Biochemist: The target is a bacterial YcfA-like protein: MSKWGKLITRICNLSKDLRFDELRKVLESCGYEMNAPRSGSSHYTFRKQGCAPITIPKHEPIKKVYVEMVRQIVESEAENDEDAE

The starting nanobody, numbered sequentially along its chain, is: DVQLVESGGGLVQPGGSLRLSCAASGFTFSTRAMGWFRQAPGKEREFIGAIILIEGSTYYAVSEKGRFTISRDNSKNTLYLQMNSLRPEDTAVYYCAADRREGSLVFRFSKLYWGQGTLVTVSS

Folding the sequences together gives this model.
Amino acid sequence: MSKWGKLITRICNLSKDLRFDELRKVLESCGYEMNAPRSGSSHYTFRKQGCAPITIPKHEPIKKVYVEMVRQIVESEAENDEDAE
Amino acid sequence: DVQLVESGGGLVQPGGSLRLSCAASGFTFSTRAMGWFRQAPGKEREFIGAIILIEGSTYYAVSEKGRFTISRDNSKNTLYLQMNSLRPEDTAVYYCAADRREGSLVFRFSKLYWGQGTLVTVSS
Repeated sequence: MSKWGKLITRICNLSKDLRFDELRKVLESCGYEMNAPRSGSSHYTFRKQGCAPITIPKHEPIKKVYVEMVRQIVESEAENDEDAE
Repeated sequence: DVQLVESGGGLVQPGGSLRLSCAASGFTFSTRAMGWFRQAPGKEREFIGAIILIEGSTYYAVSEKGRFTISRDNSKNTLYLQMNSLRPEDTAVYYCAADRREGSLVFRFSKLYWGQGTLVTVSS
């Protein structure tokens, strides 16, 4: 299994050892662009046309809810055809 | 049937305030990601912001901070948009939207239920 496939599997399993940079890489592969936080904030905003922006704190360990959010985004990319089939 | 019914639109002078309401039915309101959009004449629909519930937390995804506030009242199944310091360029039809998936932690613009809209006109 590729390094990428292993990362996706860990996200889908809500692994507790995921790092911020790993979530960032997956979000970027799904078309999100990371924006720098406001001065003094550890929260990074990810933006993609057609979706509300999402904000993830750069604090490790990453809370499960943020891993769940990224999992839903990965699942949405698999479903993201304009036609409902 | 899912229904989203916006109300509270109307004519307001520049600098004024207006509170829009969105009455929701046909789904479990308290767990639904919801938001507001607007469409000015001749322009593309614009995302204003959304409320997304994440494990007892409310996350705002807003494009215009400081003037517009989104809130919800689960006891009335109603989403609100408070608009302050209104300008003529805020003139638009305002739409309420809800994510089609219950429990969604994201708000995807192609996967929404939509209301019919309420017109806000900001003019002297």

Structural biologist: Every structure and outcome here comes from comparing computed models, and none is measured.

Biochemist: Would F107P hurt how the binder sticks to the target?

Structural biologist: Yes, it's predicted to hurt badly. Phe107, in CDR3, rests against the target's Ala52, and their backbones share a hydrogen bond. With proline, no reliable binding arrangement emerges. Proline lacks an amide hydrogen and restricts the backbone, so it probably disrupts that pairing.

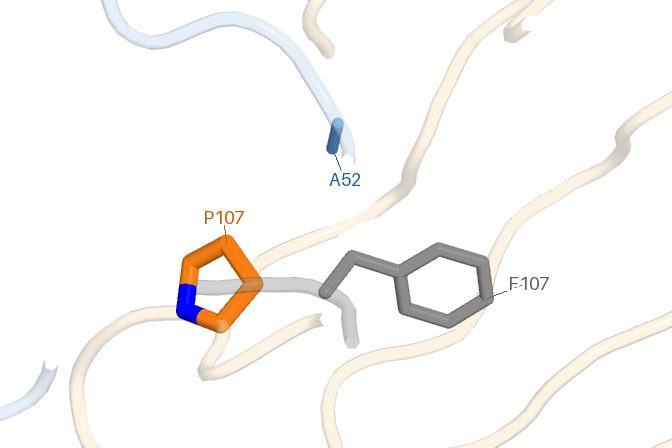
F107P beside target Ala52, with the old side chain gray, the new one orange and target residues blue. Here and below, any dashes link polar atoms that lie close in one sampled model; some don't hold up in repeat predictions, and the text doesn't count them.

Biochemist: After E55V, does it bind more or less avidly?

Structural biologist: Apparently neither; predicted binding looks unchanged. Glu55, in CDR2, leans on the target's Val65, while valine only grazes it, suggesting that contact contributes little. We keep glutamate.

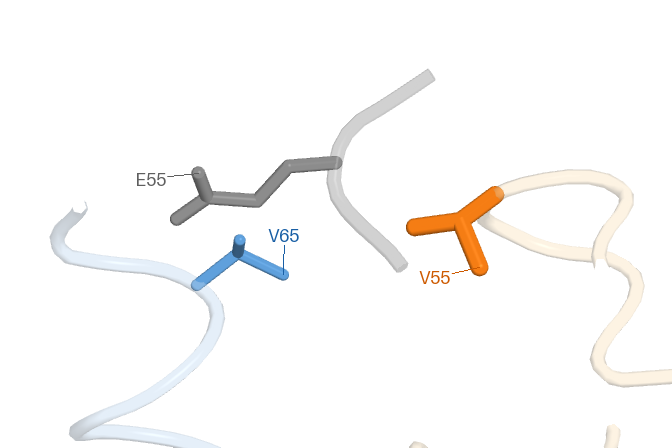
E55V near target Val65, with the old binder overlaid on the new pose.

Biochemist: Which binds more strongly, L105H or the current lead?

Structural biologist: The lead, by a wide predicted margin. Leu105, in CDR3, nestles against the target's helical Glu68, Met69 and Gln72, its backbone hydrogen-bonding to Gln72. The histidine variant can't be placed confidently. A polar ring probably fits there less well than a greasy side chain.

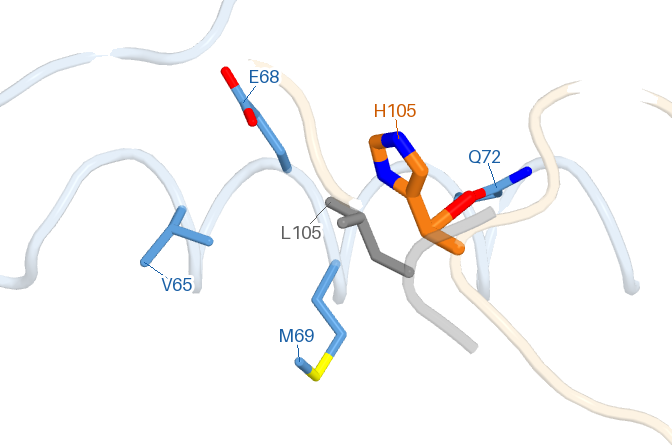
L105H with target Val65, Glu68, Met69 and Gln72.

Biochemist: Does S104Q make the binder stickier?

Structural biologist: Yes, it's predicted to be stickier, and becomes the current lead. Both serine and glutamine at this CDR3 position merely brush the target's Gln72. Elsewhere, binder Lys65 no longer sits near target Arg38, which may ease repulsion, but the local contacts don't explain the gain.

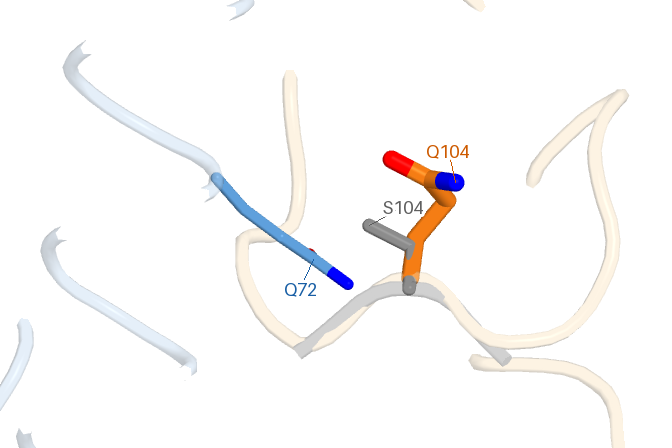
S104Q beside target Gln72.

Biochemist: Does S110K weaken or strengthen the grip?

Structural biologist: It greatly weakens the modelled grip. Neither residue at this CDR3 position touches the target consistently, but binder Arg108 loses its hydrogen bond to target Ser76. The long, charged lysine may unsettle the loop.

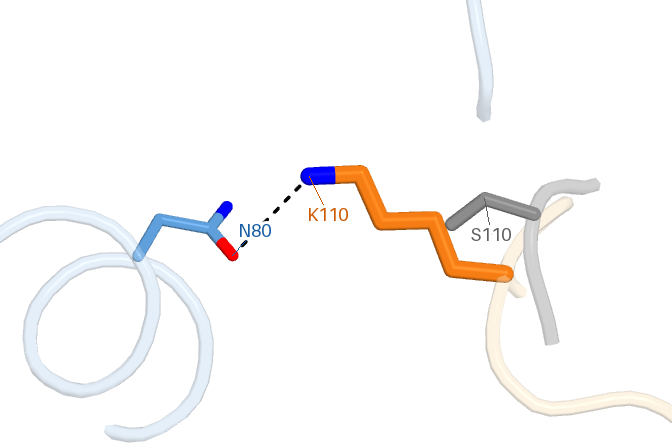
S110K near target Asn80.

Biochemist: Would I52M+E55D+K111N hurt binding?

Structural biologist: Yes, severely, according to the prediction. In the lead, CDR2's Ile52 has no stable contact, Glu55 now forms a salt bridge with target Lys63, and CDR3's Lys111 forms another with target Asp83. The variant has no dependable pose. Shortening one charged side chain and neutralizing another could cost those bridges, but no mutation is isolated.

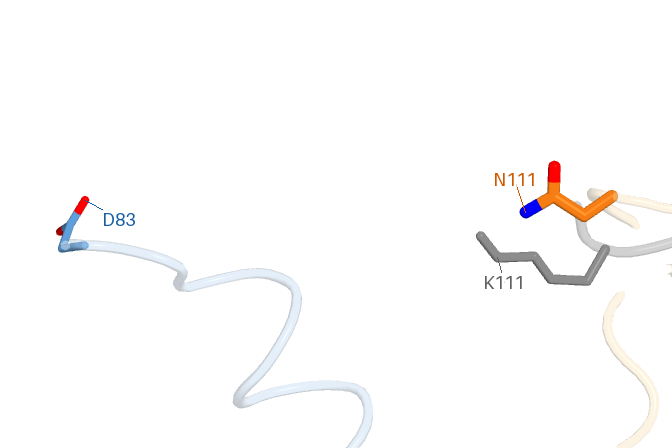
K111N near target Asp83.

Biochemist: After E55L+F107R+R108Y, is binding more or less avid?

Structural biologist: Far less avid in the model, with no convincing placement. The binder gives up the charge pairing with target Lys63, the ring against Ala52, and the arginine bonding to Ser76. Any of these could matter.

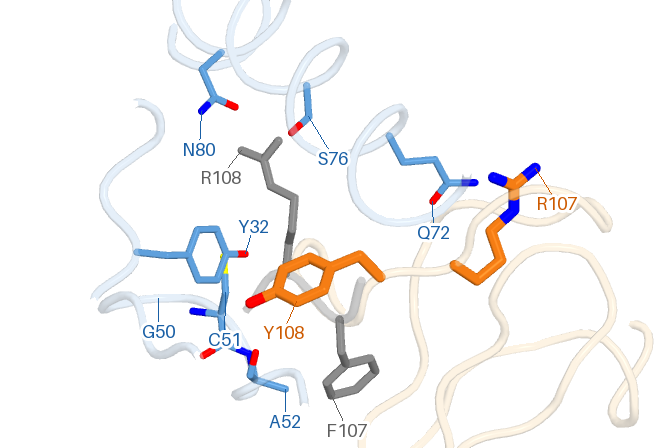
R108Y+F107R overlaid on the earlier pose, near target Cys51, Ala52, Gln72 and Ser76.

Biochemist: How does T31D+S57K+Q104S rank against the current lead?

Structural biologist: The lead is predicted to bind more strongly. Binder positions 31, in CDR1, and 57, in CDR2, make no lasting contact before or after, and 104 still skims target Gln72. Undoing S104Q is a plausible cause, though the contacts don't settle it.

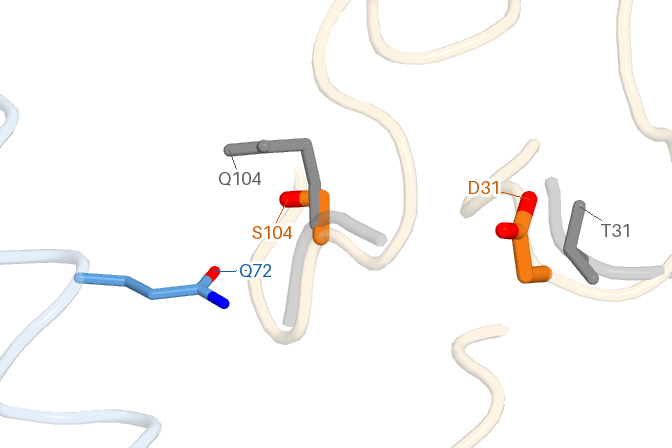
Q104S+T31D, with target Gln72.

Biochemist: Does R101H+R108K+F109E make it stickier?

Structural biologist: No, it's predicted to be much less sticky. In the lead's CDR3, Arg101 grazes target Glu79, Arg108 bonds to target Ser76, and Phe109 covers the target's Gly50, Cys51 and Ala52, pairing backbones with Gly50. The variant finds no trustworthy pose. Replacing that ring with a charge looks costly, but the three effects aren't separable here.

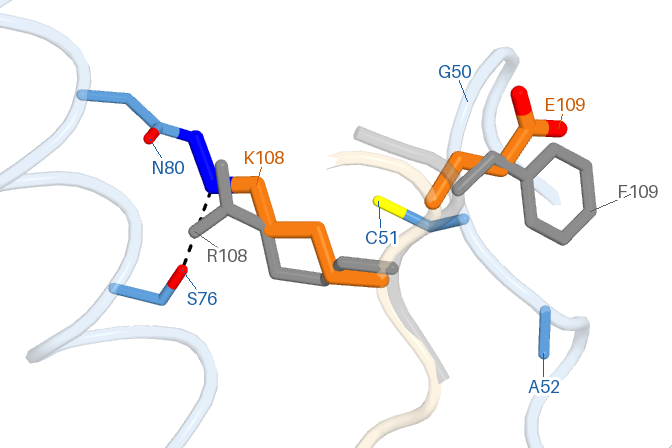
R108K+F109E with target Gly50, Cys51, Ala52 and Ser76.

Biochemist: Does G103N loosen or tighten the grip?

Structural biologist: It tightens the predicted grip, so this variant becomes the current lead. Asparagine keeps glycine's backbone hydrogen bond to target Gln72, and binder Arg108 gains contact with target Cys51. Replacing a flexible glycine may steady CDR3.

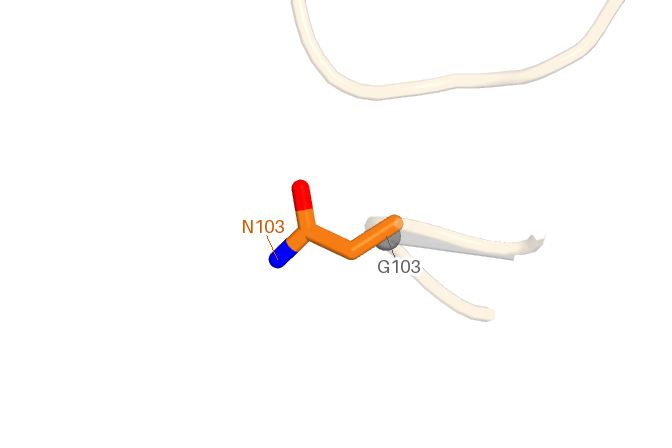
G103N, with no target residue close enough to be drawn.

Biochemist: Would F109E alone hurt?

Structural biologist: Yes, it's expected to hurt greatly. Without the ring over the target's Gly50, Cys51 and Ala52, the binder can't be positioned reliably. Glutamate is costly to shield from water, and those residues offer no compensating charge, which may be why.

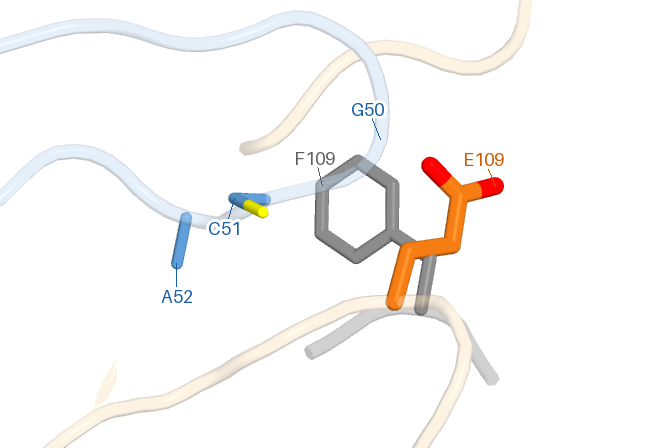
F109E with target Gly50, Cys51 and Ala52.

Biochemist: With L105H on this lead, is binding more or less avid?

Structural biologist: Again, far less avid in the prediction. Leucine still fits against target Glu68, Met69 and Gln72, while histidine leaves the pose uncertain. The mutations at binder positions 103 and 104 apparently don't compensate.

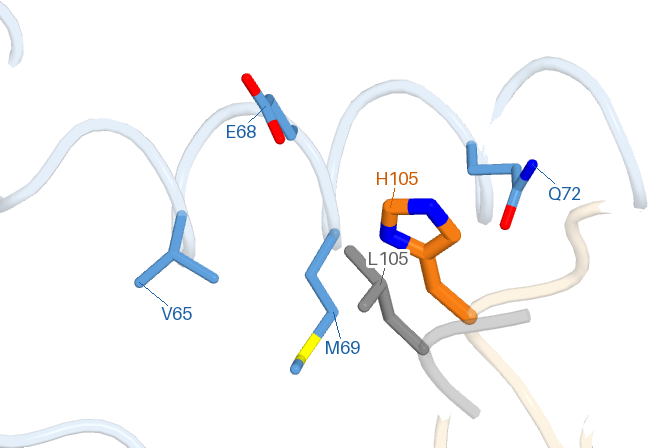
L105H beside target Val65, Glu68, Met69 and Gln72.

Biochemist: Which binds more strongly, V106Y or the current lead?

Structural biologist: Neither; they look equivalent in the models. CDR3's Val106 touches target Ile54 and Ile73. Tyrosine keeps Ile73, trades Ile54 for Gln72 and hydrogen-bonds to target Ser76. Meanwhile, binder Leu105 gains target Val65, and binder Arg108 loses target Cys51. The changes may cancel out, and valine stays.

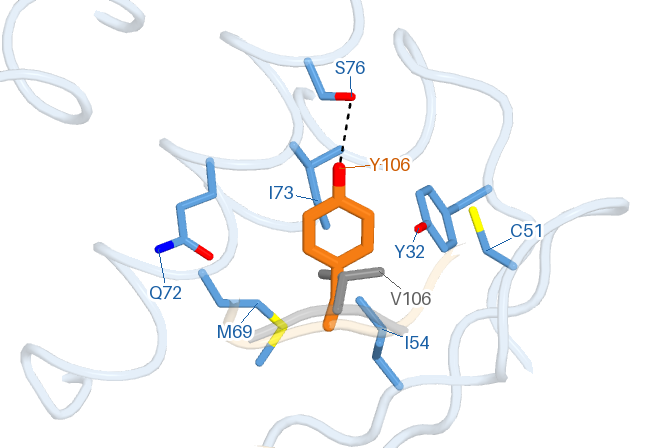
V106Y among target Ile54, Gln72, Ile73 and Ser76.

Biochemist: Does F109V make it stickier?

Structural biologist: No, it's modelled as far less sticky, with no clear docking position. Valine is hydrophobic too, but probably too short to cover the target's Gly50 to Ala52 stretch as phenylalanine does.

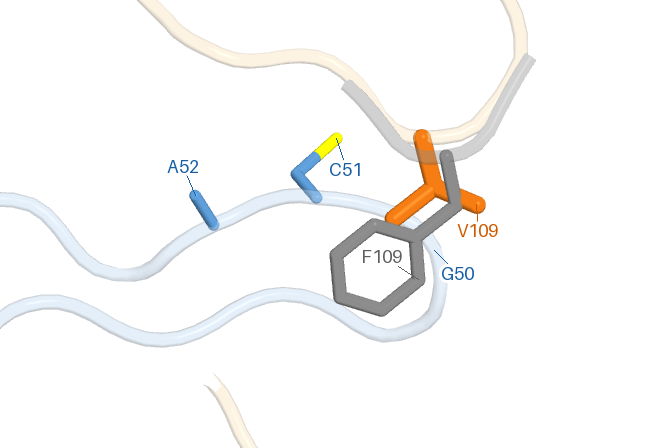
F109V with target Gly50, Cys51 and Ala52.

Biochemist: Does A33S+Y59H+S110T weaken or strengthen the grip?

Structural biologist: It strengthens the predicted grip, and all three mutations enter the current lead. Tyr59, in CDR2, has no consistent contact in the preceding lead, whereas histidine settles against target Pro53 and Ile54. Binder positions 33, in CDR1, and 110 make no steady contact either way. Histidine is the likeliest contributor, but this variant doesn't isolate it.

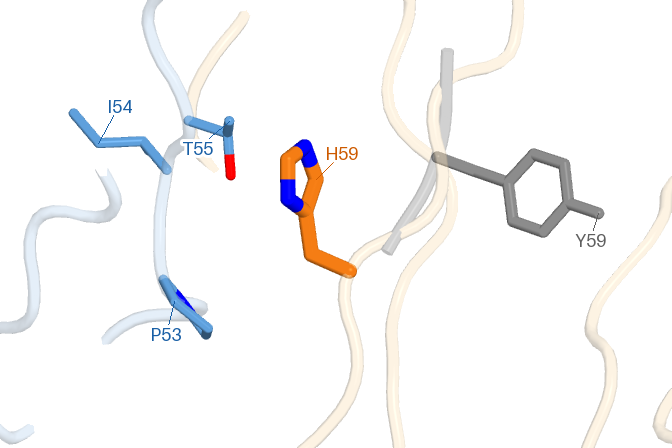
Y59H near target Pro53, Ile54 and Thr55, with the old binder overlaid on the new pose.

Biochemist: Would H59Y hurt?

Structural biologist: Yes, it's predicted to hurt, which shows that histidine itself contributes in the model. Tyrosine here keeps target Pro53 and Ile54 and even adds Thr55, so touching more isn't necessarily better. The smaller ring may fit more comfortably, though the contacts alone don't explain it.

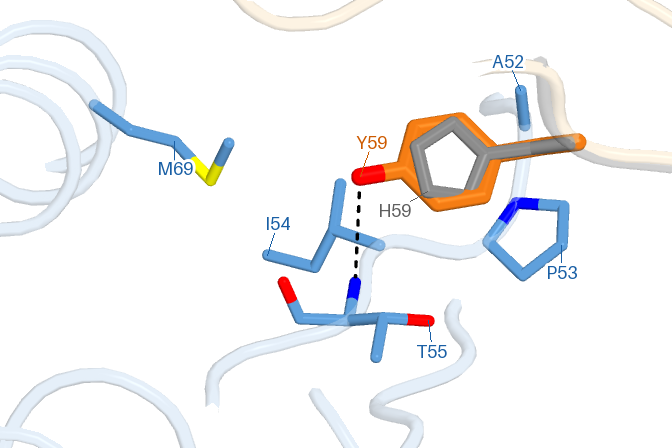
H59Y with target Pro53, Ile54 and Thr55.

Biochemist: After T58A+H59Y+K111D, does it bind more or less avidly?

Structural biologist: Less avidly, the model suggests. Tyrosine again adds target Thr55 to histidine's contacts. Binder positions 58 and 111 have no persistent partner in either this lead or the variant. H59Y could account for the loss, leaving the other effects unknown.

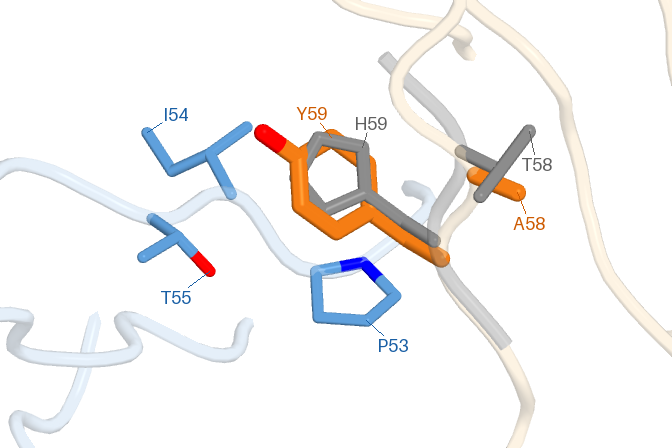
H59Y+T58A with target Pro53, Ile54 and Thr55.

Biochemist: How does H59W+L105N+F107A rank against the current lead?

Structural biologist: The lead is predicted to be far stronger, and the variant has no credible pose. It enlarges the ring beside target Pro53 and Ile54, swaps leucine for a polar residue at the helix, and removes the ring against target Ala52. Lost hydrophobic packing seems likely, but no single mutation can be blamed.

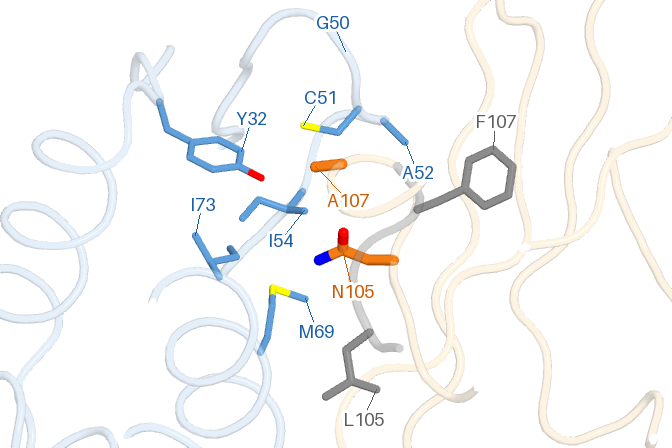
L105N+F107A overlaid on the earlier pose, near target Ala52, Ile54, Met69 and Ile73.

Biochemist: Does F109W make it stickier?

Structural biologist: No, much less sticky by prediction. Tryptophan retains phenylalanine's contacts with target Gly50, Cys51 and Ala52, including the backbone bond, so those don't explain it. Binder Arg108 now lies near target Lys48, so the larger ring may shift the loop and introduce repulsion.

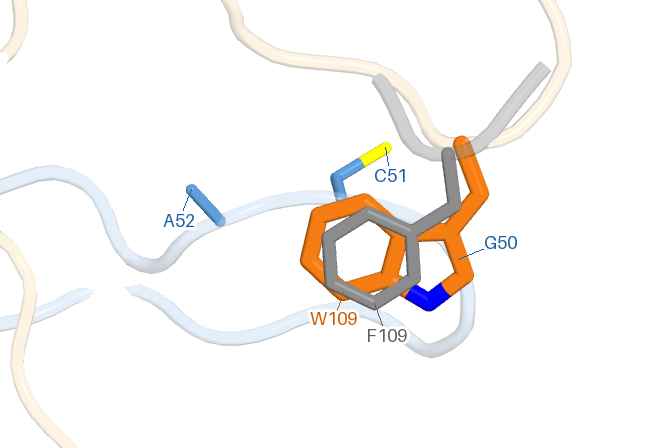
F109W with target Gly50, Cys51 and Ala52.

Biochemist: Which design comes out best overall?

Structural biologist: The one carrying A33S+Y59H+G103N+S104Q+S110T. It's predicted to bind far better than the start, with moderate confidence in its interface. Its sequence is: DVQLVESGGGLVQPGGSLRLSCAASGFTFSTRSMGWFRQAPGKEREFIGAIILIEGSTHYAVSEKGRFTISRDNSKNTLYLQMNSLRPEDTAVYYCAADRRENQLVFRFTKLYWGQGTLVTVSS

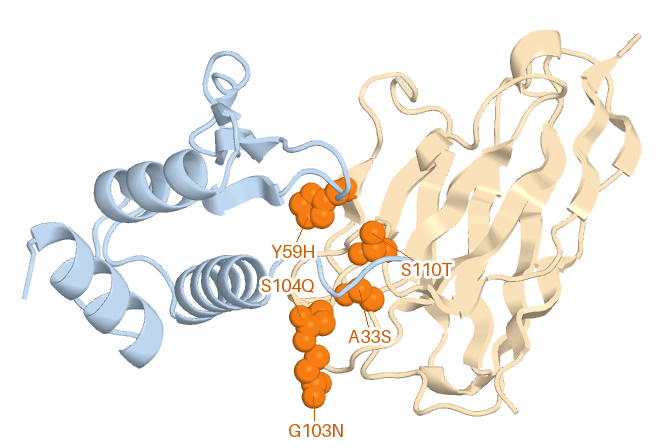
The final complex, with the target pale blue, the binder pale orange and side chains that differ from the start as orange spheres.

Biochemist: What does this target want from a binder?

Structural biologist: The predictions favor a CDR3 that spans the target's Gly50 to Ala52 loop and its helix around Gln72. Binder Phe107 and Phe109 meet the loop through packing and backbone hydrogen bonds. Position 109 prefers phenylalanine to the smaller, larger and charged alternatives tried.

Along the helix, the models favor the binder's aliphatic Leu105, valine or tyrosine at 106 against target Ile73, and Arg108 bonding to target Ser76 and the Gln72 backbone, although Arg108 is never changed alone. Asparagine at 103 and glutamine at 104 help, perhaps indirectly.

Outside CDR3, binder position 59 prefers histidine to tyrosine. The binder's framework Phe47 adds hydrophobic contact with target Ala52, and its Ile54 with target Val65, Tyr66 and Met69, though neither is varied.

The predictions argue against proline at binder position 107, histidine at 105 and lysine at 110, where small serine or threonine is accommodated.